The YchJ-like middle NTF2-like domain-containing protein poses a problem of mixed chemistry. Its site sets aromatic and methionine side chains among acidic and basic ones, so a binder must cover nonpolar surface while accommodating charges of both signs.

Target sequence: MSQCPCGSGKALDACCGPVLSGEVSAPTAEVLMRSRYCAFVTGAVDFLTESLHPAHRHDHDAAATRRWAEQSDWMGLEIVSIEAGGEGDEEGKVEFIATFKEKGMVRRHHEMSSFKKDQGRWYFVDGKMVLPETQVHEGPKVGRNDPCPCGSGKKFKKCCGR

Starting nanobody (VHH): QVQLAETGGGLVQPGGARTLSCAASESIFRDARMGWYRQAPGKPRELVAEISPDGEIIYGDSLKGRFTISRDNAANTVNLQMNNLAPEDTALYYCNAVRPKGFTASEYWGQGTQVTVSS

Predicted starting complex, target first:
């Protein structure tokens, strides 16, 4: 029994498999997002290209996508929120976190992705990173957690930002 | 057309310091993992450092804590502070950006800026 990599708890052939093979179209934005993750982690780059809305394909690179997938050990997908994107909708958003291990470090990719139904098919359209609020504000106020630009090798707040 | 622009290269004395900077458009920079790679003559290109949009950093294995990457989101720049430079740090340094969206990626490379550590 093969669990679907997308974390739905279903077997692959009862979840993303039929979508990846082209047997069925994704019925919702969420299903498309889960199927795109599965394509990504299994190396089915053609599915990623074909499920990207044609008007948005020019900025995406199959080789770069394959390298991104292959450079990390992908550990799971969590759907955080869904805004529309159901069977009767024409647009939808899916917020997700993908967890991966790269160079021994566990990291998270947190994104709000947008989807559009065009001629009865769901497509991925665009996405924006969901960035930590605290990290942005903590750095500029008194100093940064980054190493100091003066060349001491210390964090800014322990050197020039003292 | 140049999408990433490196500055800050040049000659430096052993033991010296230098800061490299890479400018990118906001549409590339905001969501990209920004990084620095280097290539010495006759050697493969190697990772120096990379920094994610949320500030997580990975350094290359060979740097021994002498290099520091930072990103300035207001200026859309990524900077590499290099300290205690040695002749083995002589290389062409490249800015790199990998912008992921929905499990596809775009990758961008600068033309590179030369750092030469003279004896």
């Amino acid at each position: 029994m093969s669990q679907c990599p997308c974390g739905s708890g279903k077997a692959l052939d009862a979840c993303c498999g039929p979508v990846l093979s082209g047997e069925v179209s994704a019925p919702t934005a969420e299903v498309l997002m889960r199927s795109r993750y599965c394509a990504f982690v299994t190396g089915a780059v053609d599915f990623l290209t074909e499920s990207l809305h044609p008007a948005h394909r020019h900025d995406h690179d199959a080789a770069a996508t394959r390298r991104w997938a292959e450079q990390s050990d992908w550990m799971g997908l969590e759907i955080v929120s869904i805004e529309a994107g159901g069977e009767g909708d024409e647009e939808g958003k899916v917020e997700f976190i993908a967890t991966f291990k790269e160079k021994g470090m566990v990291r998270r990719h947190h994104e709000m992705s947008s989807f559009k139904k065009d001629q009865g098919r769901w497509y991925f359209v665009d996405g924006k990173m969901v960035l930590p609020e605290t990290q942005v504000h903590e750095g500029p106020k008194v100093g940064r957690n980054d190493p100091c630009p003066c060349g001491s090798g210390k964090k800014f707040k322990k050197c020039c930002g003292r | 057309q140049v999408q990433l622009a490196e500055t800050g290269g040049g000659l430096v004395q052993p033991g010296g310091a230098r800061t490299l900077s890479c400018a990118a458009s906001e549409s590339i920079f905001r969501d990209a993992r920004m990084g620095w790679y280097r290539q010495a003559p006759g050697k493969p290109r190697e990772l120096v450092a990379e920094i994610s949009p949320d500030g997580e950093i990975i350094y290359g294995d060979s740097l021994k804590g002498r290099f520091t990457i930072s990103r300035d989101n207001a200026a859309n720049t990524v900077n590499l502070q290099m300290n205690n430079l040695a002749p083995e740090d002589t290389a062409l340094y490249y800015c790199n950006a990998v912008r992921p969206k929905g499990f596809t990626a775009s990758e961008y490379w600068g033309q590179g800026t030369q750092v030469t550590v003279s004896s």

Numbering runs sequentially along each chain and follows no antibody scheme. All structures and binding effects described here are computed, not measured. Each mutant is compared with the parent, the best design so far.

## Mutant G55D

G55D replaces a CDR2 glycine that has no stable contact with the target. The mutant is predicted to perform on par with the parent, which is retained. Asp55 also finds no partner, suggesting that its charge lies outside the working interface.

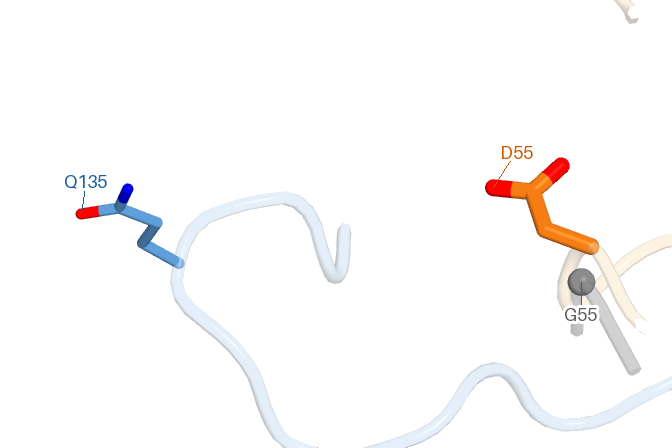
G55D near target Gln135, with the old residue in gray, the new in orange and the target in blue. Each close-up shows one of several predicted models, with close polar atoms joined by dashes; the discussion ignores those that don't recur across predictions.

## Mutant R33I

R33I removes a CDR1 arginine that pairs with target Glu102 and lies near target Arg107. Predicted affinity is conserved, and the parent stays. Ile33 makes no persistent contact. Losing the salt bridge may be offset by relief of the repulsion between the arginines.

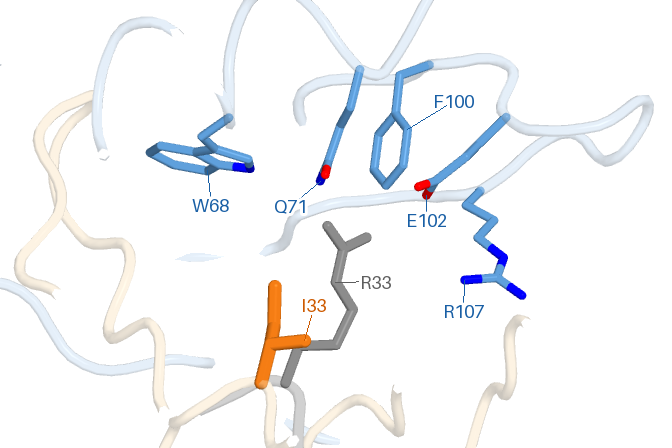
R33I with target Trp68, Glu102 and Arg107.

## Mutant G102E

G102E adds a side chain to a CDR3 glycine whose backbone hydrogen-bonds to target Arg36 and Glu111. Modelled affinity stays at baseline, and the edit is not kept. The new glutamate retains the Glu111 bond, forms a salt bridge with Arg36 and rests against target Phe96 and Phe124. Binder Ala105 loses its backbone bond to target Asp61, which may help cancel these gains.

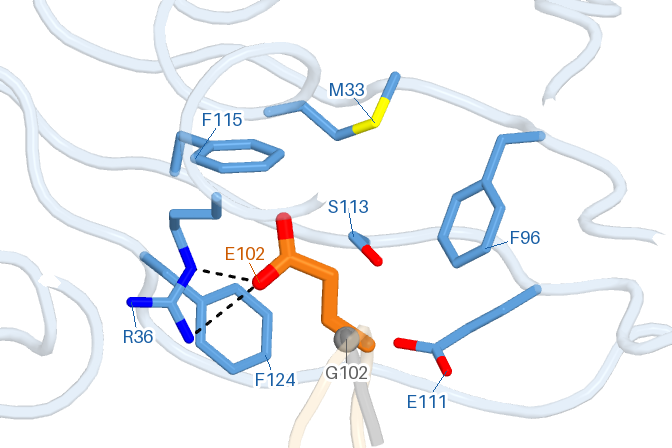
G102E with target Arg36, Phe96, Glu111 and Phe124.

## Mutant P100R

P100R replaces a CDR3 proline lying against target Trp68 and His109. The edit is predicted to stabilize binding, and this mutant becomes the parent. Arg100 keeps the Trp68 contact and trades His109 for a salt bridge with target Glu102. Its long side chain probably helps by covering the aromatic ring while delivering a charge to the carboxylate.

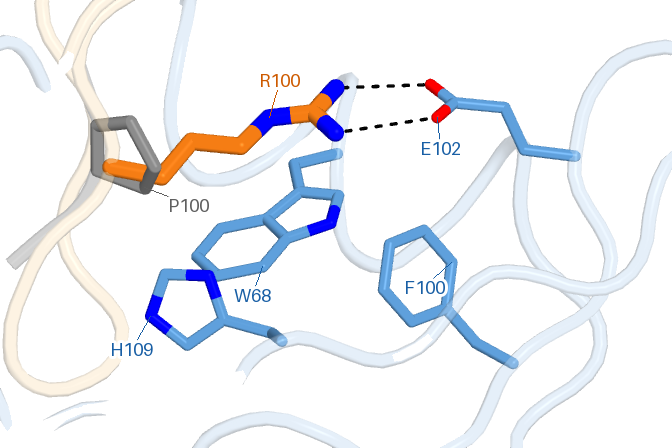
P100R with target Trp68, Phe100, Glu102 and His109.

## Mutant F103H

F103H alters the CDR3 phenylalanine seated among target Met33, Tyr37, Phe40, Phe96 and Ala98. It produces a large loss in predicted binding and is discarded. His103 lies outside that pocket, touching target Leu52 and His60 and making a backbone bond to Asp61. The smaller, more polar ring seems poorly suited to burial among nonpolar groups.

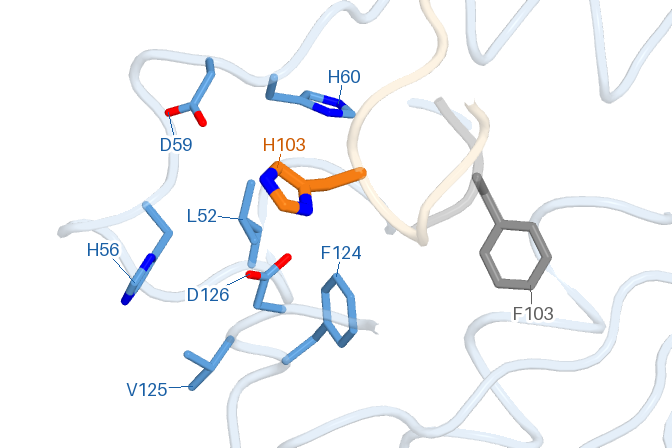
F103H with target Leu52, Asp59 and His60.

## Mutant R100K

R100K exchanges the arginine contacting target Trp68 and Glu102 for another cation. The mutant is predicted to perform worse than the parent, so Arg100 stays. Lys100 touches Trp68 but forms no salt bridge. Positive charge alone appears insufficient without the reach and hydrogen-bonding geometry of a guanidinium group.

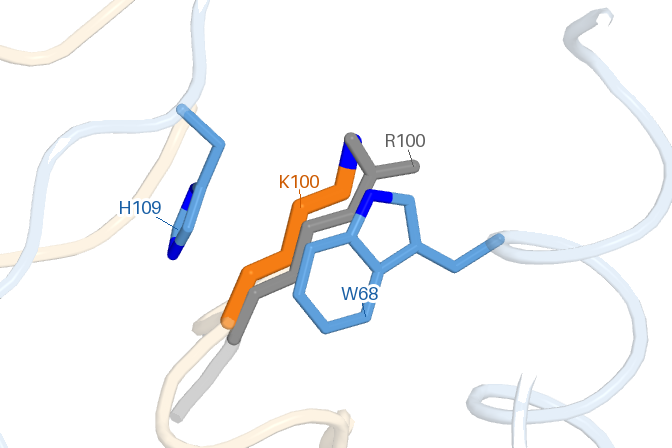
R100K with target Trp68 and His109.

## Mutant G102K

G102K replaces the glycine whose backbone binds target Arg36 and Glu111. Computed affinity is conserved, and the parent is unchanged. Lys102 keeps both bonds and extends past target Leu52, Phe124 and Asp126 to pair with Asp59 and hydrogen-bond to the His56 backbone. The cost of desolvating and ordering a flexible, charged chain may absorb the benefit.

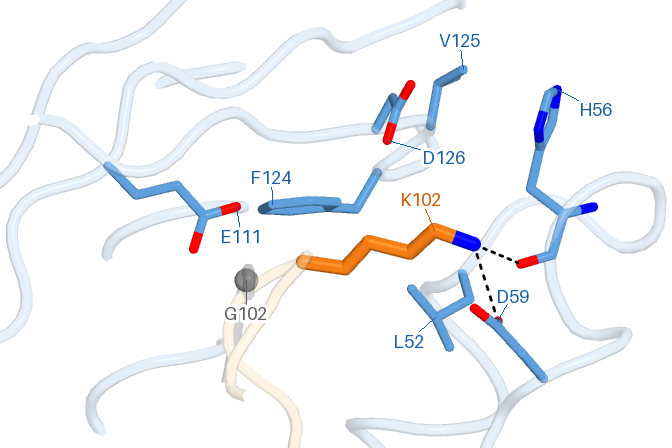
G102K with target Leu52, His56, Asp59 and Phe124.

## Mutant K101R

K101R changes a CDR3 lysine that lies against target Phe124, Asp126 and Gly127 and forms a salt bridge with Asp126. Predicted affinity remains at the parent's level, and lysine is retained. Arg101 preserves the salt bridge and most of the packing, so either cation appears to serve.

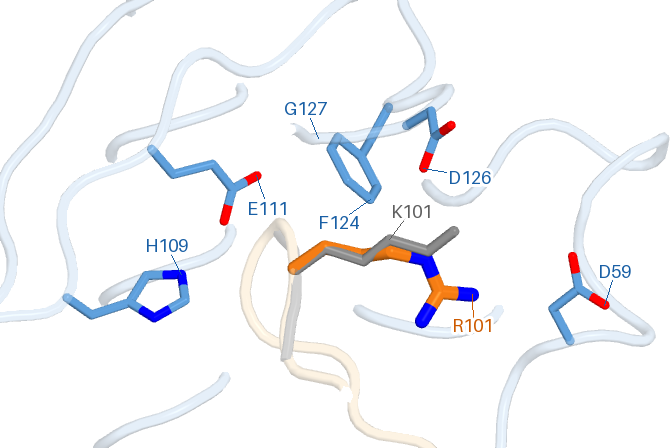
K101R with target Phe124, Asp126 and Gly127.

## Mutant E107K

E107K reverses the charge of a CDR3 glutamate paired with target Arg67. The edit is computed to destabilize binding and is dropped. Lys107 remains close to Arg67, so the likely cause is an attraction turned into a repulsion.

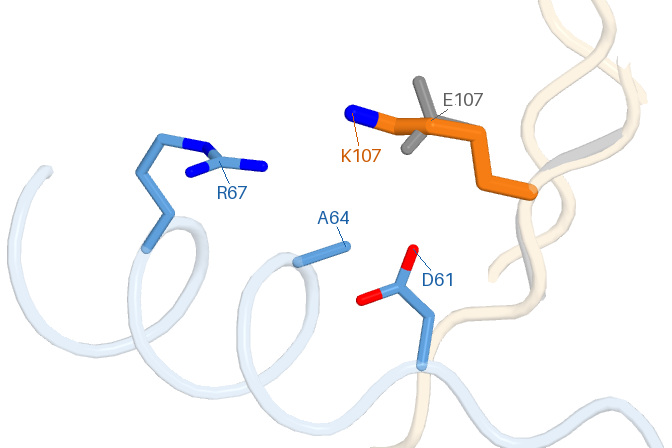
E107K with target Asp61, Ala64 and Arg67.

## Mutant F103E

F103E substitutes an acid for the ring held by target Met33, Tyr37, Phe40, Phe96 and Ala98. Modelled binding falls sharply, and the parent stands. Glu103 touches target Met33, Arg36, Tyr37 and Phe40 but no longer reaches Phe96 or Ala98. It probably underfills the pocket while paying to bury a carboxylate, which forms no salt bridge even with Arg36 nearby.

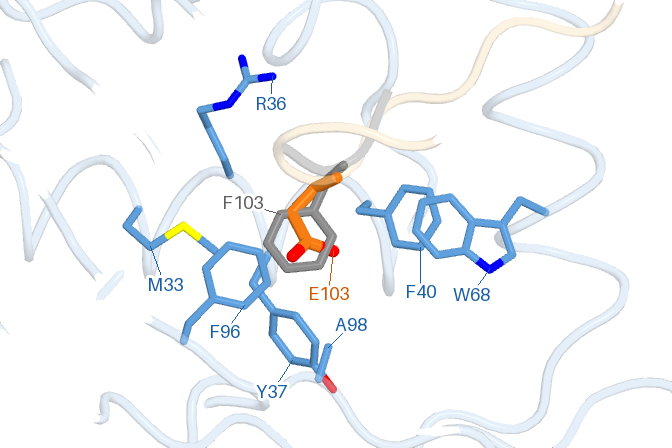
F103E with target Met33, Arg36, Tyr37, Phe40 and Phe96.

## Mutant F103R

F103R puts a cation in place of the same phenylalanine in the target's aromatic pocket. The mutant is predicted to perform far worse than the parent and is set aside. The binder shifts on the target, and Arg103 contacts only target Phe124. Together with the histidine and glutamate results, this suggests that the pocket needs a nonpolar occupant.

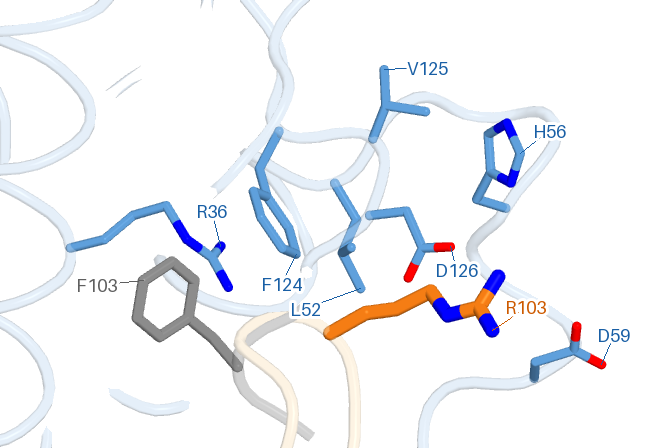
F103R with target Arg36, Asp59 and Phe124, the parent superposed on the mutant's pose.

## Mutant G102R

G102R replaces the glycine bonded through its backbone to target Arg36 and Glu111. Expected affinity is conserved, and glycine stays. Arg102 keeps those bonds and, like lysine, reaches target His56, Asp59, Phe124 and Asp126. Binder Lys101 meanwhile loses its Phe124 contact and Asp126 salt bridge, so the neighbours may be competing for one surface.

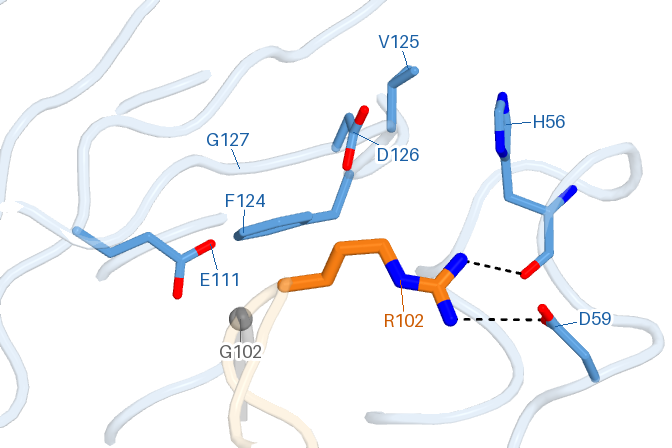
G102R with target His56, Asp59, Phe124 and Asp126.

## Mutant R100N

R100N puts a short amide in place of the arginine touching target Trp68 and Glu102. It lowers predicted affinity relative to the parent and is not kept. Asn100 retains only the Trp68 contact, and binder Glu50 loses salt bridges to target Lys103 and Arg107. Proline, lysine and asparagine all touch Trp68, which points to the Glu102 pairing as arginine's advantage.

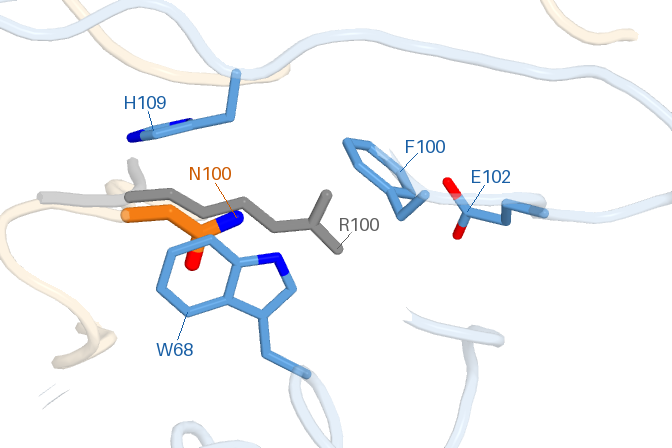
R100N with target Trp68, Glu102 and His109.

## Mutant D54Y

D54Y replaces a CDR2 aspartate that touches target Pro132. It produces a gain in predicted binding, and this mutant becomes the parent. Tyr54 lies against target Met129, Leu131 and Pro132 and hydrogen-bonds to the backbone of His110. Binder Arg30 and Pro53 also gain contacts with Leu131 and Met129, respectively. A ring with a polar tip plausibly suits this nonpolar patch better than a short acid does.

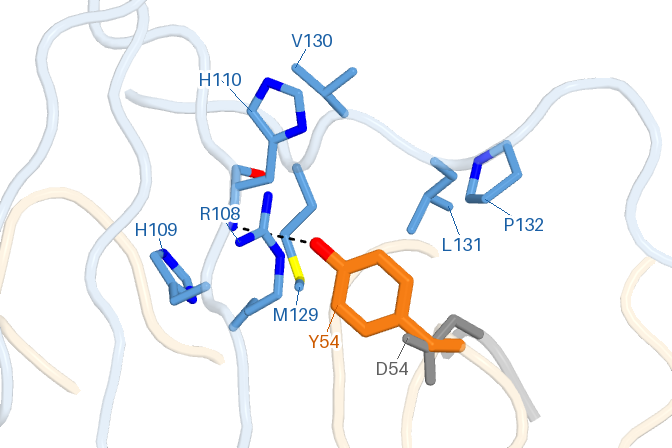
D54Y with target His110, Met129, Leu131 and Pro132.

## Mutant K101R with Tyr54

K101R is made in the new parent, where the lysine still contacts target Phe124, Asp126 and Gly127. The edit is predicted to be neutral for binding and is not carried forward. Arg101 again keeps the Asp126 salt bridge, while binder Arg99 switches from target Asp59 to Asp126, apparently an even exchange.

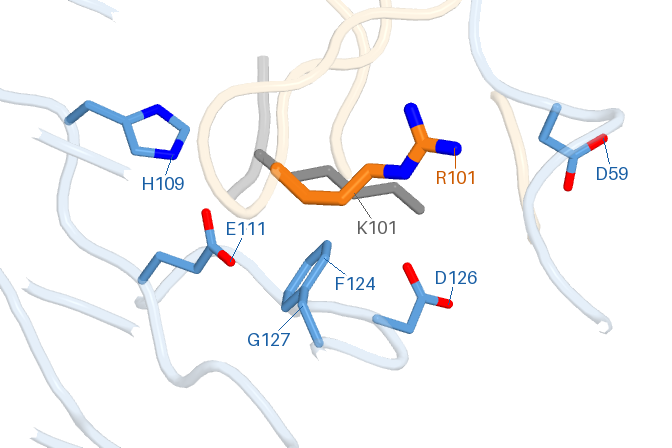
K101R in the Tyr54 background, with target Asp59, Phe124, Asp126 and Gly127.

## What the predictions favor

The best design carries P100R and D54Y. It is predicted to bind better than the starting nanobody, and its interface is modelled with confidence.

Final sequence: QVQLAETGGGLVQPGGARTLSCAASESIFRDARMGWYRQAPGKPRELVAEISPYGEIIYGDSLKGRFTISRDNAANTVNLQMNNLAPEDTALYYCNAVRRKGFTASEYWGQGTQVTVSS

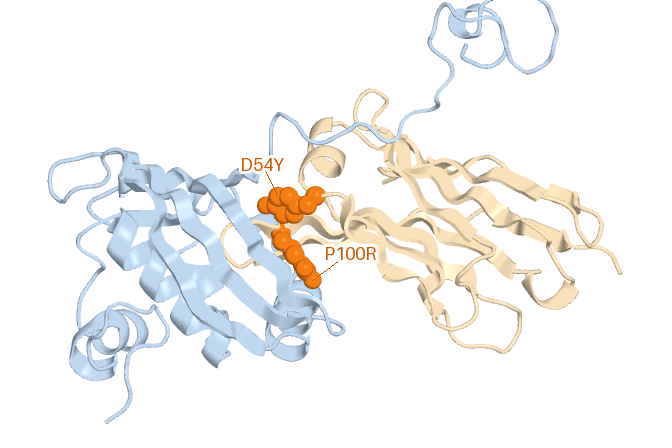
The final complex, with the target in pale blue, the binder in pale orange and the side chains from D54Y and P100R as orange spheres.

The predictions favor a CDR3 anchored by Phe103 in the pocket around target Met33, Tyr37, Phe40 and Phe96. Around this anchor they favor arginine at binder position 100 to reach target Glu102, an acid at 107 facing target Arg67, and tyrosine at 54 over target Met129, Leu131 and Pro132. Binder position 101 accepts lysine or arginine opposite target Asp126. Binder positions 33, 55 and 102 tolerate the edits tried, although added contacts at 102 bring no predicted gain. The changes to avoid are a cation at 107, lysine or a short side chain at 100 and, above all, a polar or charged residue at 103.